# Minibinder variants against a bacterial transcriptional activator domain-containing protein

The target was a bacterial transcriptional activator domain-containing protein from Mycobacteriales, possibly a single domain of it.

Target sequence: MLADLPAEAIKQRAVVLADLAAAAVLEREPEPACGYLDEALKLLGQHWYATAMVRVKAVRQKLRDWDSLPTVRALDDQLYNWHTMIKSLTV

Starting minibinder sequence: SSEEAEAKVAEFNGMSDEELAKVSPRDILDAIFGSPSTPVSAKLLKRVARVVLKAQGKPASDEGIDEMAELLSFLVETARRRAKAAQ

This is the structural model for those sequences.
């Protein structure tokens, strides 16, 4: 079974992406930060990893100065799809 | 409505774990995601996480509960930002 190797690589990549997003926020570059978060969320949709999600959450909180930026609003739309997915899986 | 959601959250805070486990998980999620001004405490989110995991047929281990509670917290924050942006 090769699932452990691909799963671990996906988890590590999601953490790296969240950390790149954090660095972009420190440089006050919200659009690149959202790009990294978008990629991390896509990986987390394939293979959930709480450590990476905690980091994504932390970066999103730091983007509050840009809540109205269209790129940040698009990120929130992506996150909202997770909201809908959770509800559909809970019967 | 948001008033209904906030009232539901307050009601859930007053329930025992046994009582909360009998509430529809979808109704609980609708209330916590639709409550724009009432804080949803970390304690309540962990109790909700347990109910959601059991409804999904997943083990409600301490680690699983913590993971689900963090996800729910993040999604509550997201729902509130989207509700604020729509005003």
């Amino acid at each position: 079974m090769l699932a452990d190797l691909p799963a671990e690589a996906i988890k590590q990549r999601a953490v790296v992406l969240a950390d790149l997003a954090a660095a972009a926020v420190l440089e006050r570059e919200p659009e690149p930060a959202c790009g990294y978060l978008d990629e991390a969320l896509k990986l987390l949709g394939q293979h959930w990893y709480a450590t990476a999600m905690v980091r994504v959450k932390a970066v999103r909180q730091k983007l509050r100065d840009w809540d109205s930026l269209p790129t940040v609003r698009a990120l929130d739309d992506q996150l909202y799809n997770w909201h809908t997915m959770i509800k559909s899986l809970t019967v | 409505s948001s008033e209904e959601a906030e009232a539901k959250v307050a009601e859930f805070n007053g329930m025992s774990d046994e009582e909360l486990a009998k509430v529809s998980p979808r109704d609980i999620l609708d209330a916590i995601f639709g409550s724009p001004s009432t804080p949803v405490s970390a304690k309540l989110l962990k109790r909700v996480a347990r109910v959601v995991l059991k409804a999904q047929g997943k083990p409600a281990s301490d680690e699983g509960i913590d993971e689900m509670a963090e996800l729910l917290s993040f999604l509550v924050e997201t729902a509130r930002r989207r509700a604020k942006a729509a005003q």

All structures and binding outcomes described here were computed, not measured.

## Binder helix 5 and the target's polar side chains

The first variant carried R82Y, near the end of binder helix 5, and predicted affinity fell. R82 had rested against target D76 and Y80 and formed a salt bridge, a pairing of opposite charges, with D77. Tyrosine touched D77 and Y80 without that pairing, and contacts shifted elsewhere: binder T78, for instance, left target D76 and met H83. The rigid ring may have altered how the helix sat. The starting design remained the parent sequence, the best so far and the basis for the next variant.

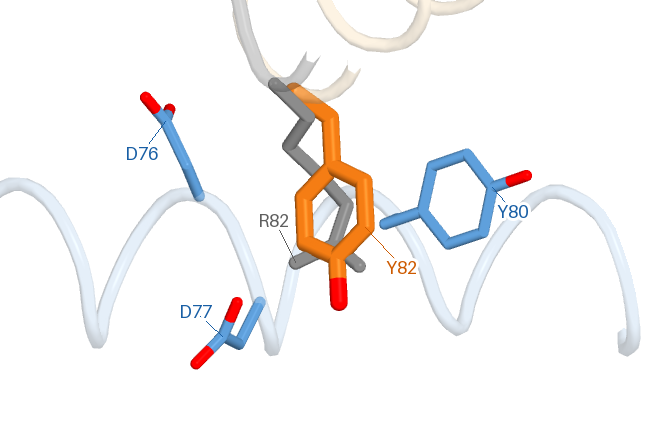
R82Y beside target D76, D77 and Y80, with the old side chain gray, the new one orange and target residues blue. Each close-up shows one of several predicted models, with close polar atoms joined by dashes; the text follows the consensus of the predictions, so the two can differ.

One residue earlier, R81A decreased predicted affinity sharply. R81 had formed a salt bridge with target D76 while lying against target R60, despite the positive charge on both arginines. The alanine variant could not be placed reliably on the target. A methyl group offers neither charge nor reach, and either loss could have mattered.

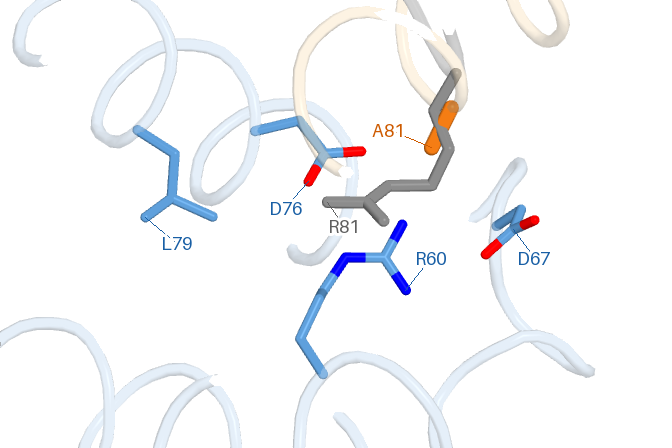
R81A, laid onto the parent sequence's pose, with target R60, D67, D76 and L79.

E77V, also in helix 5, was predicted to be damaging. The glutamate had made a hydrogen bond to target Q61, which a valine side chain cannot do. Valine also branches close to the backbone, a shape that helices accommodate poorly. Both explanations remained tentative because the variant's position on the target was uncertain.

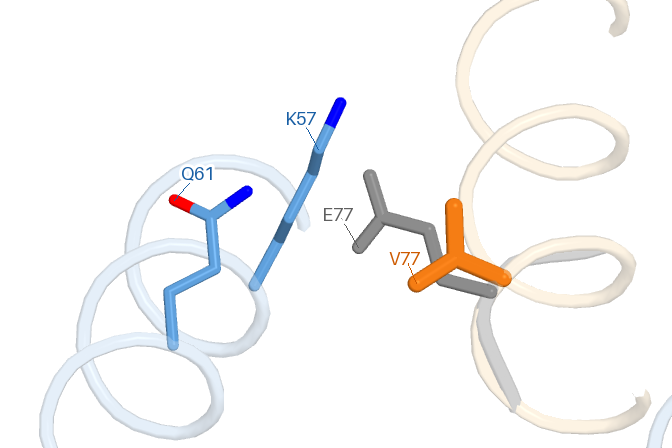
E77V with target K57 and Q61.

Predicted affinity also decreased with L72I. This helix 5 leucine had only grazed target I86, and isoleucine made no consistent contact. Next door, binder S73 lost its hydrogen bond to target K57. Moving the side chain's branch toward the backbone may have disturbed the helix, but such sparse contacts did not settle the cause.

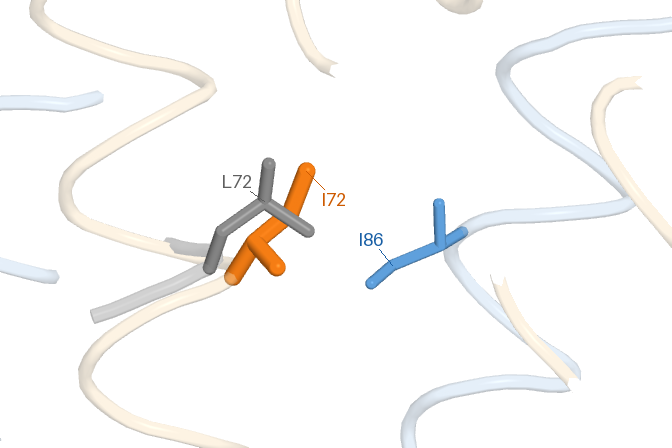
L72I near target I86.

With R81Y, predicted affinity fell steeply. No dependable bound arrangement emerged to replace the one in which arginine met target R60 and D76. Tyrosine is large and can form hydrogen bonds, so size and polarity alone appeared insufficient here. The parent sequence was still the starting design.

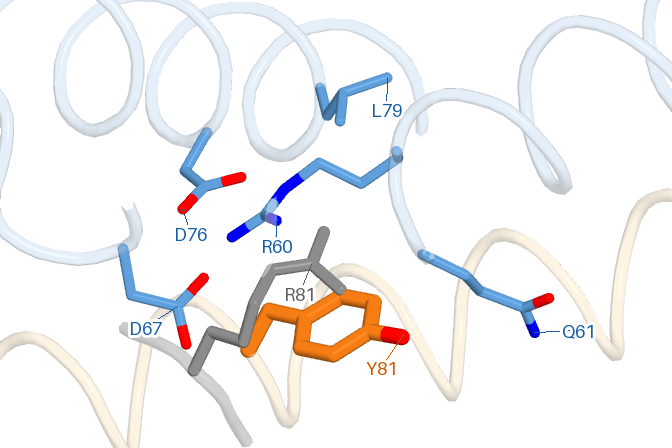
R81Y among target R60, Q61, D67, D76 and L79.

## Binder helix 3 and position 81

R26P, in binder helix 3, increased predicted affinity and was carried forward. Arginine had donated a hydrogen bond to the backbone of target K87, whereas proline only brushed K87 and T90. Elsewhere, binder L29 gained contact with target I86, and binder A55 with T90. Proline restricts the backbone and often suits the beginning of a helix, so it may have helped seat this region. The bond from binder S73 to target K57 disappeared here too, suggesting that it was dispensable.

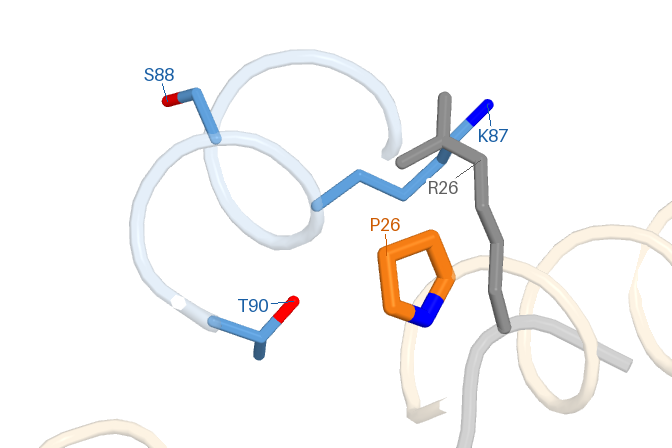
R26P with target K87, S88 and T90.

On the new parent sequence, R81E was predicted to be severely damaging. It put a negative charge where arginine had paired with the negative D76 of the target. Glutamate might in principle have paired with target R60 instead, but the modelling gave no trustworthy placement. Repulsion from D76 was plausible, although neutral replacements had also fared badly.

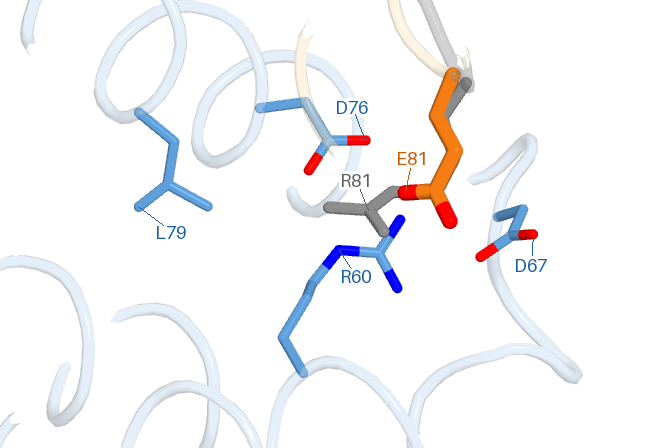
R81E, superimposed on the parent sequence's pose, with target R60, D67, D76 and L79.

Back in helix 3, L29F caused a large decrease in predicted affinity. Leucine had nestled against target I86 and K87. Phenylalanine kept these neighbors and also reached T90, while binder Q56 lost contact with target L89. The ring was perhaps too bulky for the space, easing nearby surfaces apart. A side chain can touch more of the target and still fit less well.

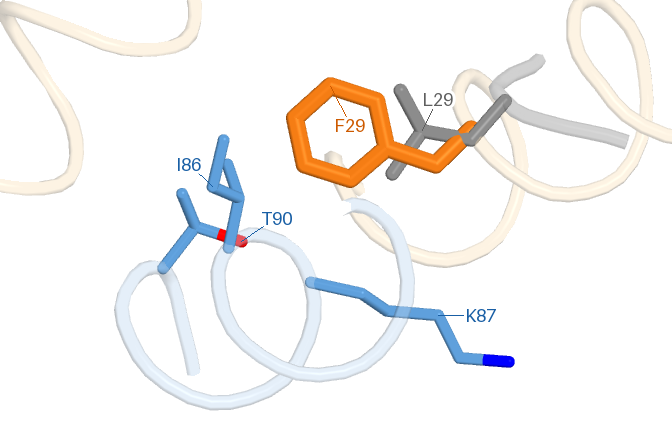
L29F beside target I86, K87 and T90.

R81I made predicted affinity fall far below that of the parent sequence. Isoleucine offers a hydrocarbon surface, as the stem of arginine had done against target R60, but has no charged tip for D76. Again the complex could not be modelled with confidence. Small, aromatic, acidic and aliphatic replacements had now all been rejected, suggesting that this position needed arginine's combination of length and positive charge.

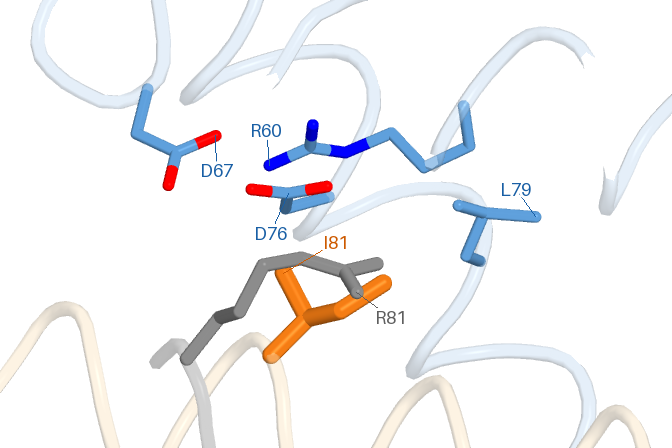
R81I with target R60, D67, D76 and L79.

## Around target W48 and T90

The next variant combined Q56M+L71I, in binder helices 4 and 5, and predicted affinity rose. Glutamine had touched target L89, while methionine lay against W48, L89 and T90. At binder position 71, isoleucine retained target W48 and M53 but exchanged I86 for A50 and V54. Binder M68 also met W48 and binder R82 settled against target D77, although binder F74 lost target M53 and V56.

Better nonpolar coverage of the W48 ring was a reasonable explanation, since shielding such surfaces from water generally favors association. Neither mutation was tried alone, so their contributions could not be separated. Both joined R26P in the parent sequence.

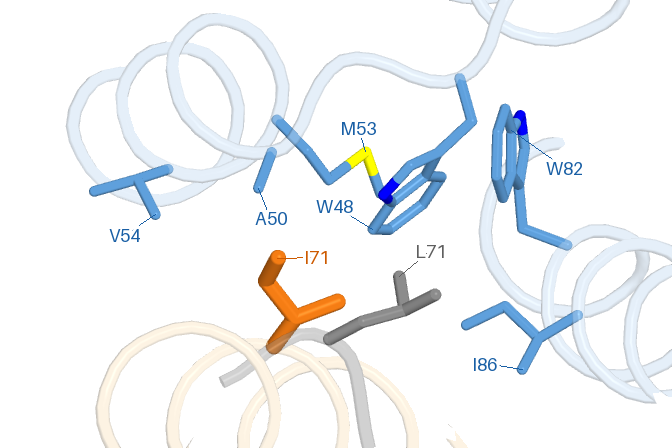
L71I among target W48, A50, M53, V54, W82 and I86.

P25A, in helix 3, was predicted to be advantageous. Alanine touched target T90 just as proline had, and the differences lay elsewhere: binder P26 now rested on T90, and binder L75 on target H83. The parent sequence had held consecutive prolines at positions 25 and 26, and replacing the first may have let the helix settle more comfortably. The mutation was kept.

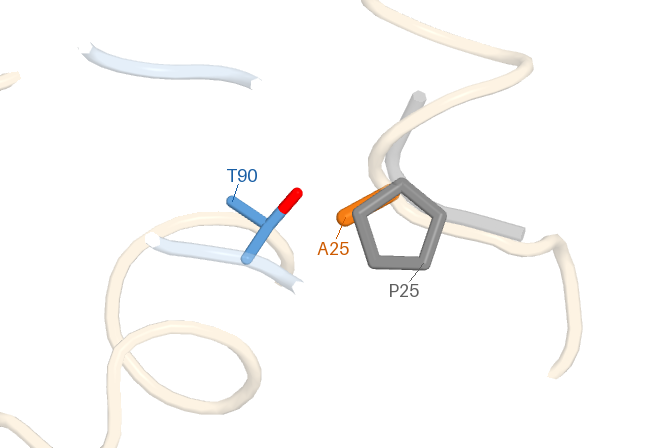
P25A next to target T90.

## Along the target helices bearing R60 and K87

Predicted affinity decreased greatly with F74E, in the middle of helix 5. The phenylalanine ring had lain against target K57, R60 and L79. Glutamate stayed beside K57 and R60 but lost L79. An acid can look well matched to lysine and arginine, yet their long stems are hydrocarbon. Together with L79, they probably formed a site better suited to a nonpolar ring than to a charge.

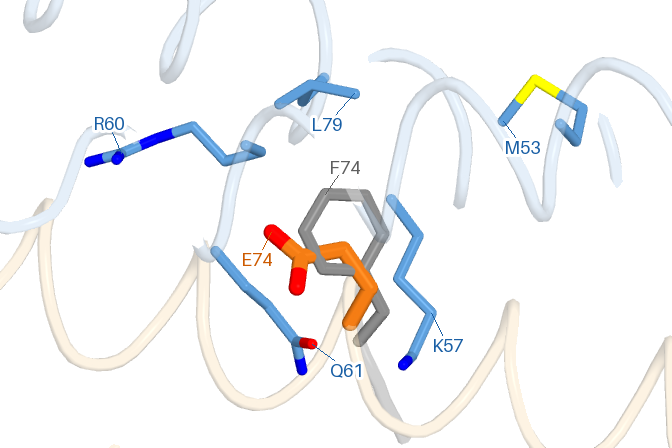
F74E with target M53, K57, R60, Q61 and L79.

The pair D30L+E67G, in helices 3 and 5, was predicted to be highly damaging. D30 had formed a salt bridge with target K87, and E67 had touched target A50. Neither replacement maintained contact with the target. Binder P26 also parted from K87, and binder L75 from target H83. The lost charge pairing, glycine's tendency to loosen a helix, or both could have been responsible.

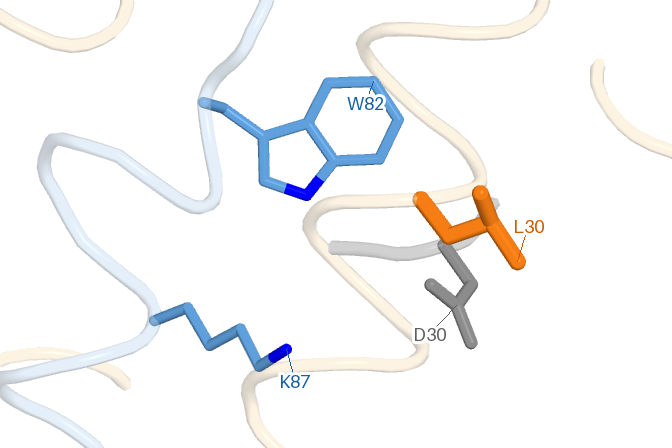
D30L near target W82 and K87.

F33Y added a hydroxyl to a helix 3 ring, and predicted affinity fell. Both rings leaned on target H83, but in the variant binder P26 lost its hold on target K87 and T90, and binder L75 lost H83. Making room for the hydroxyl, which is costly to bury without a partner, may have displaced the helix. The parent sequence kept phenylalanine.

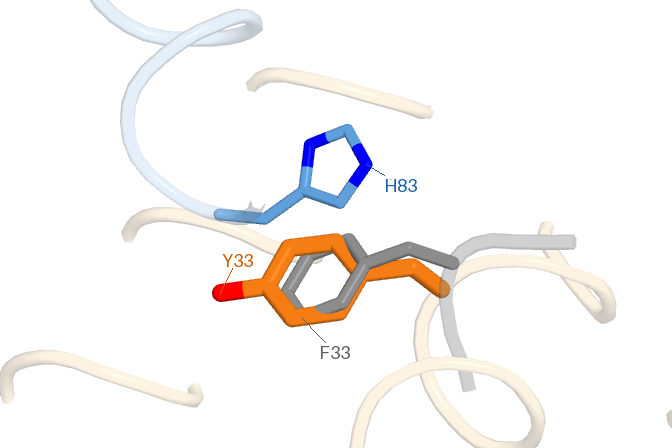
F33Y beside target H83.

## Binder helix 5 opposite target D77, K57 and Y80

R82A was predicted to be tolerated, leaving modelled affinity about the same. Arginine's salt bridge with target D77 and its contacts with D76 and Y80 gave way to a glancing touch on D77. That bridge therefore seemed to contribute little overall, and the earlier cost of R82Y more likely came from adding the ring than from removing the charge. With no gain, R82A was not carried forward.

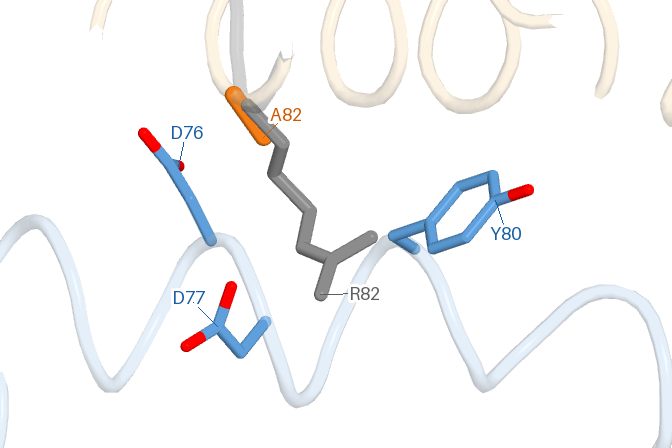
R82A with target D76, D77 and Y80.

With E70A, predicted affinity rose sharply. Glutamate had formed a salt bridge with target K57, which alanine scarcely reached. Binder I71 now met K57 and left A50, binder F33 gained target Y80, and binder M68 gained target I86. Binder D30 sat less closely against target K87 but kept its salt bridge.

Alanine strongly favors helices, and a surface salt bridge often barely repays the cost of ordering its side chains and stripping away their water. A steadier helix and better nonpolar packing may thus have outweighed the lost pairing. E70A entered the parent sequence.

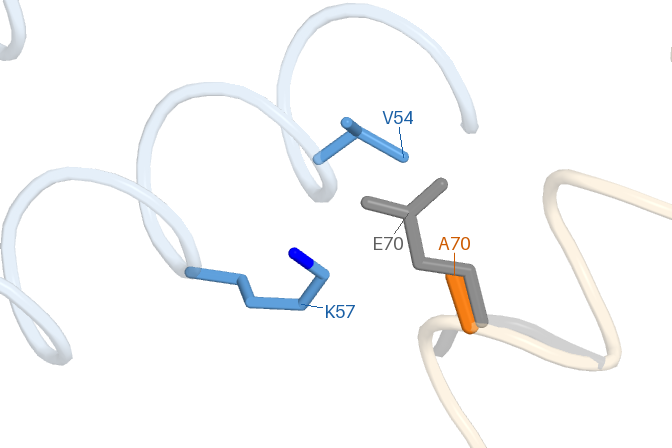
E70A near target V54 and K57.

A79I decreased predicted affinity. Both side chains touched target Y80, but with isoleucine the contacts of binder F33 with Y80, binder M68 with target I86 and binder I71 with target K57 disappeared. These were the ones that had appeared with E70A. Others formed, including binder A70 with K57 and binder T78 with target L79, apparently without compensating. The larger, branched residue may have propped the helix in a less favorable position, and it was not kept.

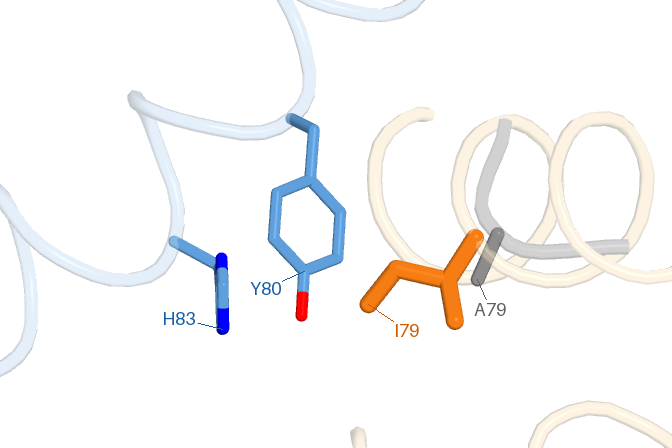
A79I beside target Y80 and H83.

## The interface as a whole

The best design overall carried P25A+R26P+Q56M+E70A+L71I. Its predicted affinity was far above that of the starting design, and its interface was modelled with confidence.

Final sequence: SSEEAEAKVAEFNGMSDEELAKVSAPDILDAIFGSPSTPVSAKLLKRVARVVLKAMGKPASDEGIDEMAAILSFLVETARRRAKAAQ

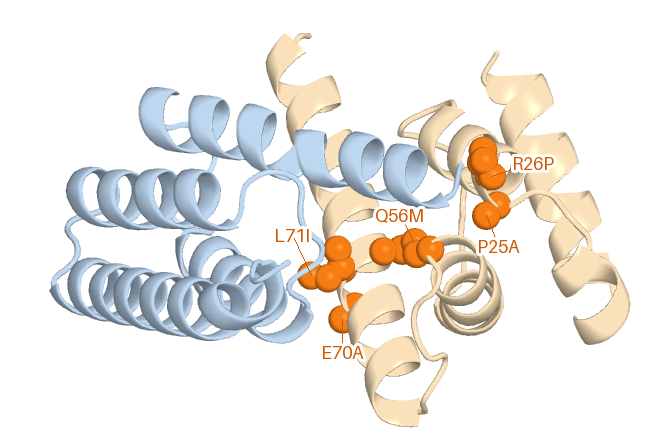
The whole final complex, with the target pale blue, the binder pale orange and side chains that differ from the start as orange spheres.

The predictions favored a closely fitted nonpolar surface centered on binder helix 5. Aromatic F74 lay among target K57, R60, Q61, L79 and W82, with binder L75 alongside on W82 and H83. Hydrophobic binder residues M56, M68 and I71 gathered around target W48, though M56 and I71 were supported only as a pair. In helix 3, the preferred residues were compact A25 and P26 near target T90, leucine at 29 against target I86 and K87, and phenylalanine at 33 against target Y80 and H83. Alanine was favored over glutamate at binder position 70 and over isoleucine at 79.

Charged residues differed widely in predicted value. Binder R81, paired with target D76, accepted none of the replacements tried. Binder E77 appeared worth keeping, as did D30 opposite target K87, although D30 was only changed together with E67. The salt bridges from binder positions 70 and 82 were expendable.

The predictions argued against extra bulk at binder positions 29, 33 and 79, tyrosine at 82, an acid at 74 or 81, and branching close to the backbone at 72 or 77. They favored preserving the arginine at 81 and choosing nonpolar side chains that fit the available space without crowding their neighbors.